The target is a PIN domain-containing protein from Archaea.

Target sequence: MTSLVFDTDVLSTFGKIKRLDLLEKLFPGADFSIPTSVNNELFKAKDCGYEFVDHITDSRIFEVTLLRQEELGFLEKLRDERRKLGPGELECISICKHRDSVLVTNDTAAKKVCDHYDIKFIDLSMLLKSLIVTDILTSKEVEALIDEIEDKDKVIISNADYILNSNDL

Starting binder sequence: MSERERRAKKDTEELILLIFQEVMEEEEASGRSPSFSLSESSKEMLEELRKAYPGMSVREIAREVGRKARELLAQ

Backbone model:
């Protein structure tokens, strides 16, 4: 299935670096969606003055998705079992479980739940590596992109060597 | 939906499958447990891709499929 469901974290990363175009280039036929709670997080960030939200909304590539009744039931089960997950992650996981969609997330707890329920996920490292593998960006360009992500997200990408090794074909 | 869009959706579905297969091959080479399992229909699609691109690695197929999809939508 070509539907990708985004949690706030990876989405925000690409919004902050202003490179949402890379997601479209990497997955040119995919449907991109966000659940209601992720959309609400973006509205709250916009109200607080975070400019990256405008880049996301102005792109118009993300469709807001509502949960179905059976997905709400599964979400309640997850909430009881996985108290470390926020509303955005719970909604994303429930949608992906029921629709056979791919979850885009960098959250470790969400990834563990995906492993448990056989939900496919793509994290930031896989996205960056795929840009090299598919020749959208060179290794040098992805190295510069990693530097920008670390600066703007105030994070450290500890597996940069793994990502950059993708050009050895 | 246009024929161009239909082809791009198929190419993107194949590309996502190839990305997962590349990750699984790297995990196996490093001795790690697999993060994914593929459905029988996904395995069949991957086998058809391997037949369509004889002598090419999963990474090489992903590169070519991705290039084709981008060219299709760049017009």
């Amino acid at each position: 299935m070509t539907s990708l469901v985004f949690d706030t974290d990876v989405l925000s990363t690409f919004g902050k670096i202003k490179r949402l175009d890379l997601l479209e280039k990497l997955f040119p036929g995919a449907d991109f969606s966000i659940p209601t709670s992720v959309n609400n997080e973006l509205f709250k960030a916009k109200d607080c003055g975070y400019e990256f939200v405008d880049h996301i909304t102005d792109s118009r590539i993300f469709e807001v998705t509502l949960l179905r009744q059976e997905e709400l039931g599964f979400l309640e089960k997850l909430r009881d079992e996985r108290r470390k997950l926020g509303p955005g992650e719970l909604e994303c996981i429930s949608i992906c479980k029921h629709r056979d969609s791919v979850l885009v997330t960098n959250d470790t707890a969400a990834k563990k739940v995906c492993d448990h329920y056989d939900i496919k996920f793509i994290d930031l490292s896989m996205l960056l590596k795929s840009l090299i593998v598919t020749d959208i960006l060179t290794s040098k360009e992805v190295e510069a992109l990693i530097d920008e992500i670390e600066d703007k997200d105030k994070v450290i990408i500890s597996n940069a060597d793994y990502i950059l090794n993708s050009n050895d074909l | 939906m246009s024929e161009r869009e239909r082809r791009a959706k198929k190419d993107t579905e194949e590309l996502i499958l190839l990305i997962f297969q590349e990750v699984m091959e790297e995990e196996e080479a490093s001795g790690r447990s697999p993060s994914f399992s593929l459905s029988e229909s996904s395995k069949e699609m991957l086998e058809e891709l391997r037949k369509a691109y004889p002598g090419m690695s999963v990474r090489e197929i992903a590169r070519e499929v991705g290039r084709k999809a981008r060219e299709l939508l760049a017009q």

Every structure and outcome here comes from computation, so better and worse refer to predictions and never to measured binding.

## Design 1: L38→I

We begin with L38→I in a binder loop, and predicted affinity falls relative to the starting design, our baseline. Leucine grazes the target's K120, whereas isoleucine has no lasting contact. Hydrogen bonds to the target's G29 and Y162 also disappear, so branching nearer the backbone may disturb more than the loop.

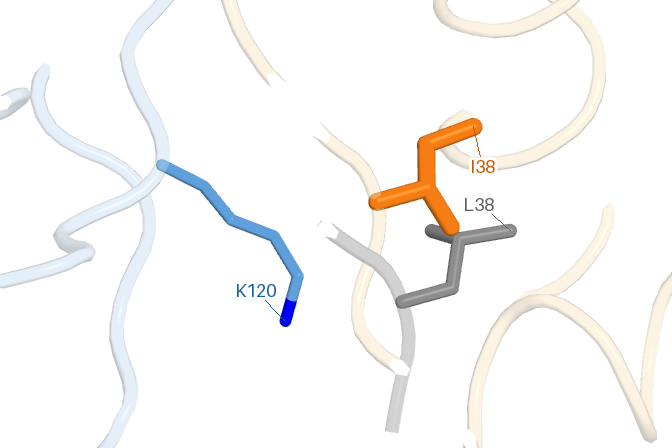
L38→I near target K120, with the old side chain gray, the new one orange and target residues blue. Dashes in these pictures mark polar contacts in a single prediction; some don't hold up in repeat predictions, and the text doesn't count them.

## Design 2: R67→E

R67→E, in the binder's third helix, is expected to hurt. Neither side chain holds a target contact, although binder T12 shifts its hydrogen bond from the backbone of target G29 to P28. The contacts offer no clear explanation for the cost of this charge reversal.

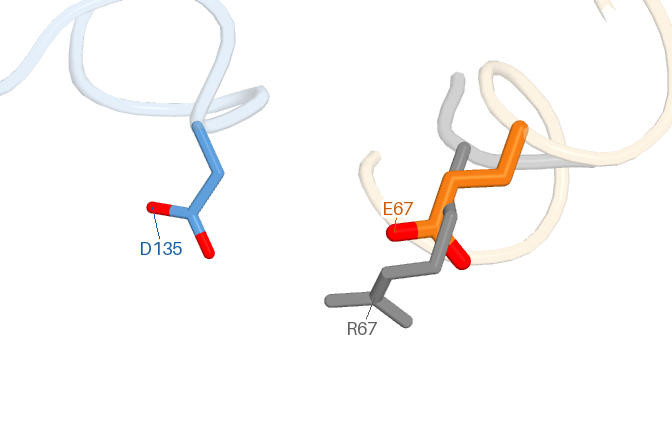
R67→E with target D135.

## Design 3: T12→R and L73→T

Pairing T12→R in the first helix with L73→T in the third is predicted to be very damaging. In the baseline, T12 nestles against the target's F27, G29 and A30, while L73 rests on P28. The variant cannot be placed reliably, and either edit could be responsible.

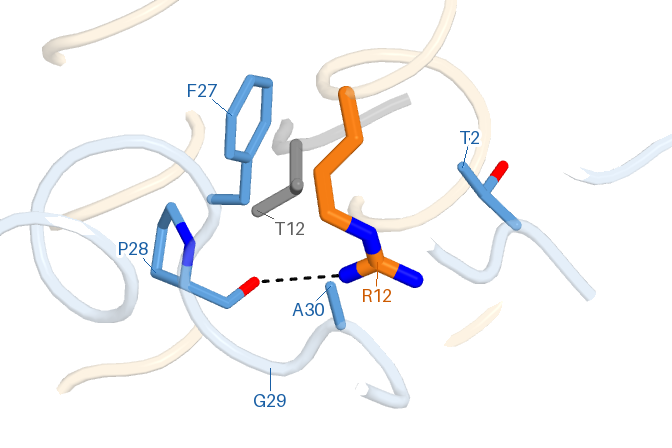
T12→R with target T2 and the F27–A30 loop.

## Design 4: R59→K

With R59→K in the third helix, predicted affinity rises sharply. Like arginine, lysine lies against target V133, hydrogen-bonds to the S166 backbone and sits near the similarly charged K129. The difference appears elsewhere, as binder L15 gains contact with target L26 and T134. Perhaps the smaller side chain lets the helices settle better. This becomes the baseline.

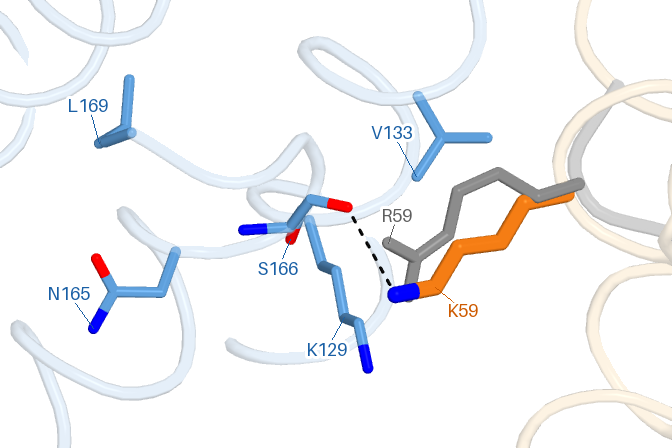
R59→K among target K129, V133, N165, S166 and L169.

## Design 5: T12→L

T12→L is strongly disfavored by the calculation. Threonine fits against the target's F27–A30 loop and hydrogen-bonds to its backbone, but with leucine no dependable binding arrangement emerges. The larger side chain, which lacks a hydroxyl, probably crowds that loop.

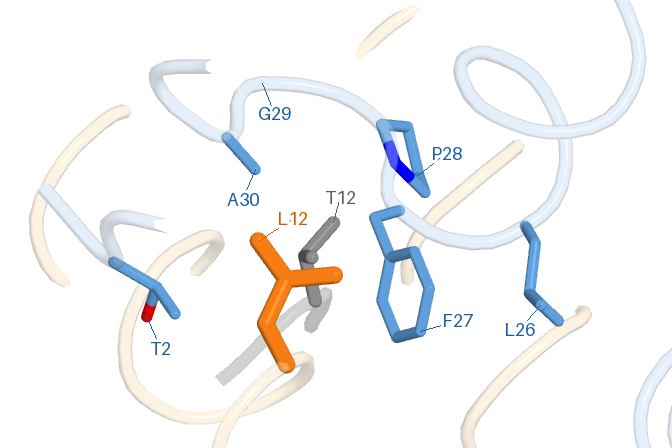
T12→L with target T2, L26 and the F27–A30 loop.

## Design 6: A62→E and L73→W

Combining A62→E and L73→W, both in the third helix, makes predicted affinity fall steeply. A62 only brushes the target's V133 and T134, and L73 touches P28. The new complex is too uncertain to interpret. A charge beside valine or a bulky ring beside proline could each be the problem.

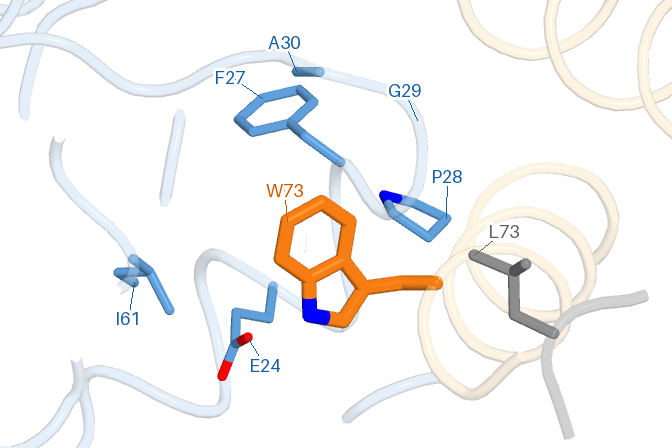
L73→W overlaid on the earlier pose, near target F27, P28, G29 and A30.

## Design 7: L15→V

L15→V, in the first helix, is expected to hurt considerably. Leucine reaches the target's L26 and T134, while the shorter valine only skims T134. Hydrogen bonds to the target's G29 are lost too. This position seems to need leucine's hydrophobic reach.

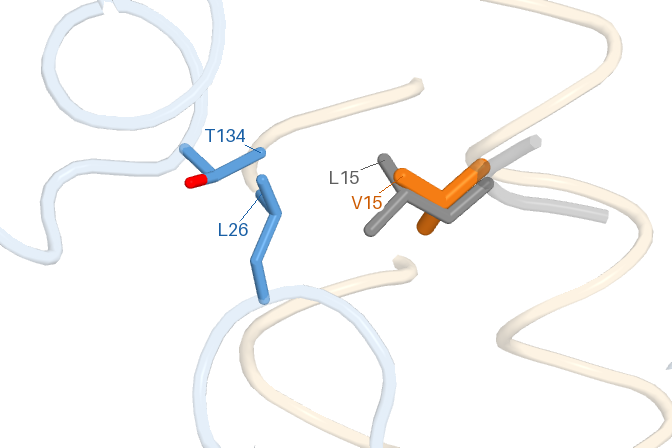
L15→V with target L26 and T134.

## Design 8: L17→F

For L17→F, also in the first helix, predicted affinity decreases greatly. L17 has no persistent target contact in this baseline, yet phenylalanine leaves the binder's placement unresolved. The ring might disrupt the binder's own packing, but the contacts cannot tell us.

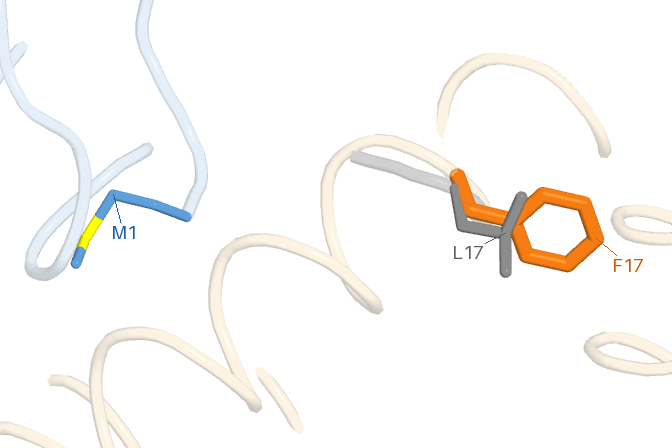
L17→F with target M1.

## Design 9: T12→R and F20→I

T12→R and F20→I together are predicted to be severely damaging, and they yield no trustworthy complex. The F20 ring normally covers target V102, K120, I122 and M126. Isoleucine may cover that patch poorly, but crowding at position 12 could be enough, as design 5 suggests.

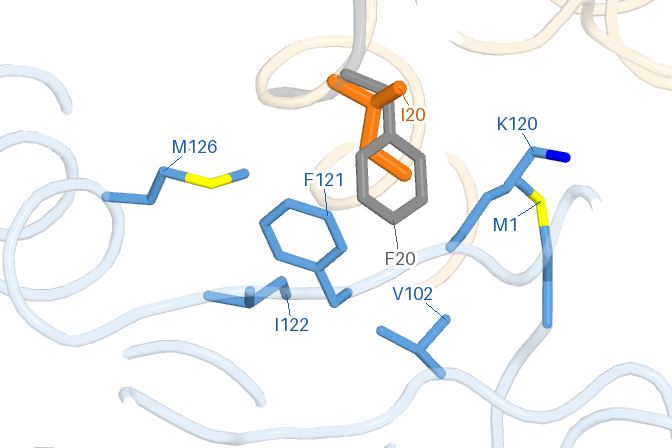
F20→I overlaid on the earlier pose, near target V102, K120, I122 and M126.

## Design 10: S35→A and A62→L

S35→A in the loop and A62→L in the third helix bring a large decrease in predicted affinity. Residue 35 still grazes target D115, and L62 now presses against V133 and T134. Meanwhile, binder L15 loses target L26 and T134. The added bulk may displace a more useful contact, though the edits are not separated.

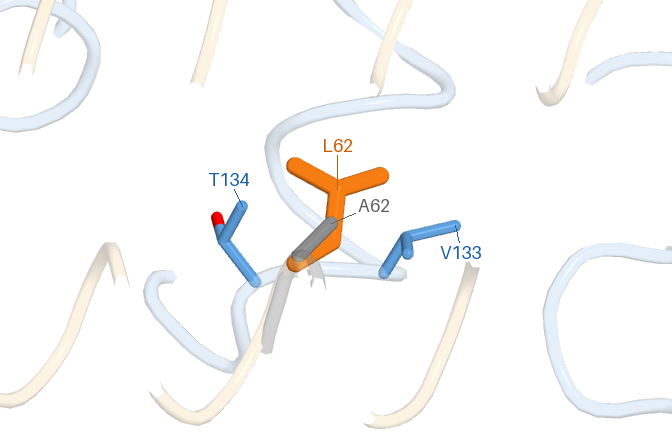
A62→L with target V133 and T134.

## Design 11: I16→L and R70→K

The calculation strongly disfavors I16→L with R70→K. In the first helix, I16 lies against target F27. In the third, R70 touches target K25 and I136 and hydrogen-bonds to the T134 backbone. Both edits preserve chemical character, yet no reliable placement remains, so shape or reach may matter at either site.

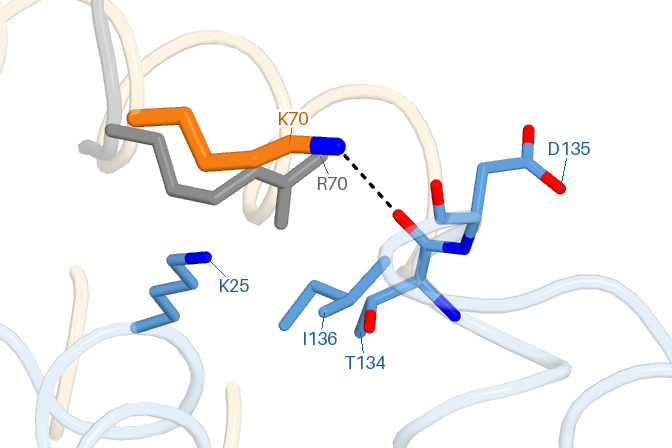
R70→K with target K25, T134, D135 and I136.

## Design 12: T12→F

With T12→F, predicted affinity falls a long way. Threonine's close fit against the target's F27–A30 loop gives way to an uncertain complex. Arginine, leucine and phenylalanine differ in chemistry but are all larger than threonine, which points to limited room.

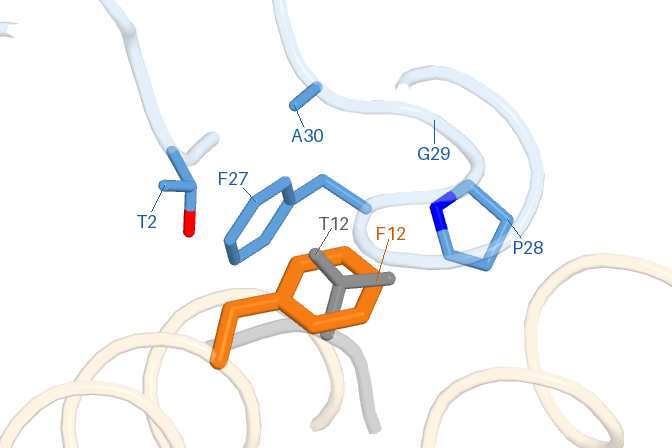
T12→F with target T2 and the F27–A30 loop.

## Design 13: G66→A

G66→A, in the third helix, is expected to hurt badly. Glycine makes no sustained target contact, but adding just a methyl group leaves the binding arrangement in doubt. Alanine usually suits helices, so a tight space is a plausible cause, though the contacts do not show one.

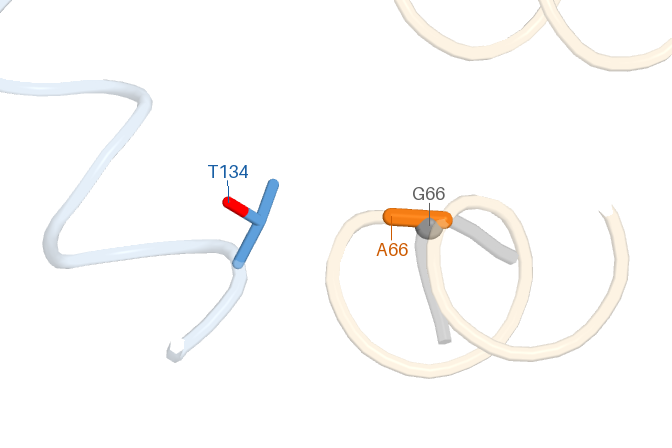
G66→A with target T134.

## Design 14: F20→L and L73→Q

F20→L with L73→Q is predicted to be advantageous. L20 keeps target K120 and M126 while giving up V102 and I122, and Q73 still rests on P28. Binder A8 now meets target G29 and binder K9 meets M1, although hydrogen bonds to G29 vanish and binder E13 approaches the similarly charged D100.

The first helix may be finding a better seat, but neither edit can take the credit alone. Both join K59 in the new baseline.

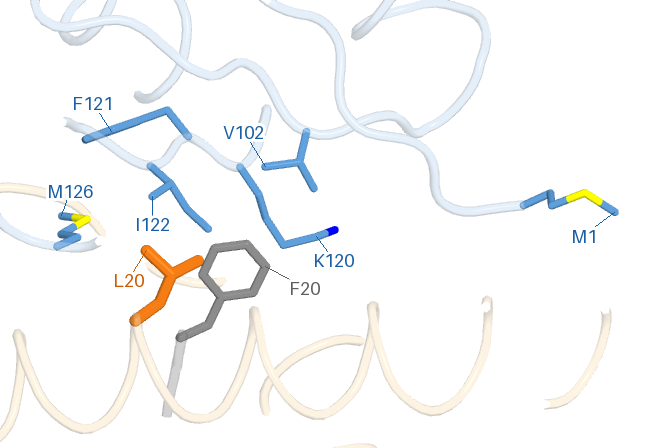
F20→L near target V102, K120, I122 and M126.

## Design 15: S35→M and S42→Q

Predicted affinity decreases sharply with S35→M in the loop and S42→Q in the second helix. The serines lightly touch target D115 and K120, respectively, and neither longer replacement holds a contact. The binder shifts, losing the A8 and K9 contacts with target G29 and M1.

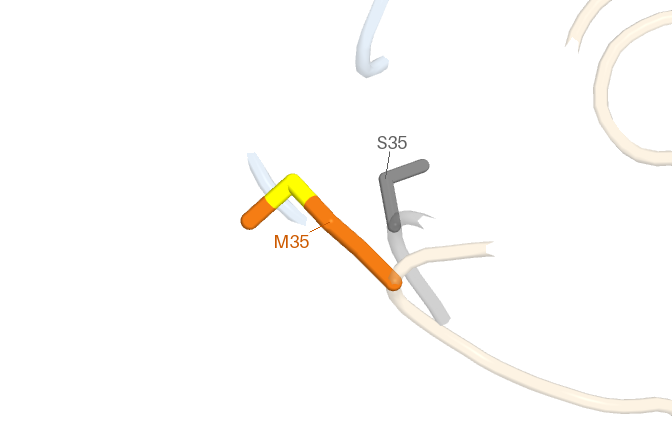
S35→M, with the old binder overlaid on the new pose and no target residue close enough to draw.

## Design 16: L20→K and R70→Y

L20→K with R70→Y is heavily disfavored by the calculation, which finds no convincing placement. Lysine brings positive charge to where leucine meets target K120 and M126. Tyrosine replaces an arginine that touches target P28 and I136 and hydrogen-bonds to T134. Either mismatch could explain the result.

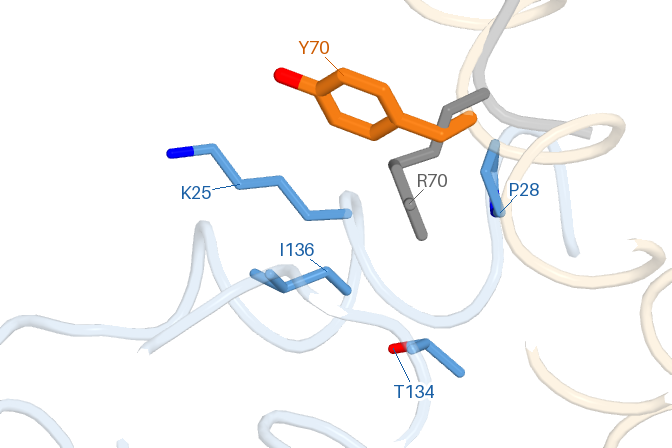
R70→Y overlaid on the earlier pose, near target K25, P28, T134 and I136.

## Design 17: S42→Q

S42→Q alone is predicted to be highly damaging. Glutamine grazes target K120 just as serine does, but the binder moves and again loses its A8 and K9 contacts with target G29 and M1. This edit could therefore account for design 15, although the local contact does not explain the movement.

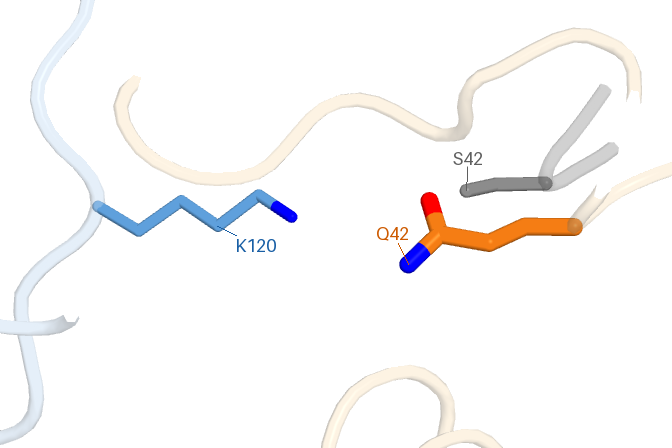
S42→Q near target K120, with the old binder overlaid on the new pose.

## What this target wants

The best design overall is design 14, carrying R59→K, F20→L and L73→Q. Its predicted affinity is far above that of the starting design, and its interface is modelled with confidence.

Final binder sequence: MSERERRAKKDTEELILLILQEVMEEEEASGRSPSFSLSESSKEMLEELRKAYPGMSVKEIAREVGRKARELQAQ

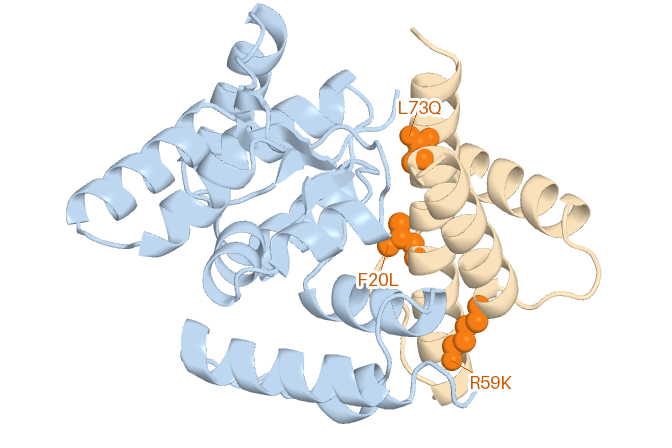
The final complex, with the target pale blue, the binder pale orange and the changed side chains as orange spheres.

The predictions favor a hydrophobic face on the binder's first helix. L15, I16, I19, L20 and V23 cover a target surface that includes L26, F27, V102, I122 and M126, and F36 adds a ring against F121 and M126. Position 15 does better with leucine's reach than with valine, while position 12 suits a small threonine against the target's loop.

Around that face, the modelled complex pairs binder K9, E26 and R63 with the oppositely charged target residues D31, K129 and D135. Binder K59 and R70 hydrogen-bond to the target backbone at S166 and T134. Lysine at 59 is the clearest individual gain, while leucine at 20 and glutamine at 73 are supported only as a pair.

The predictions argue against added bulk at binder positions 12, 17, 42 and 66, and less certainly at 62. They also favor keeping L38 and R67, a reminder that residues with little direct contact can still matter.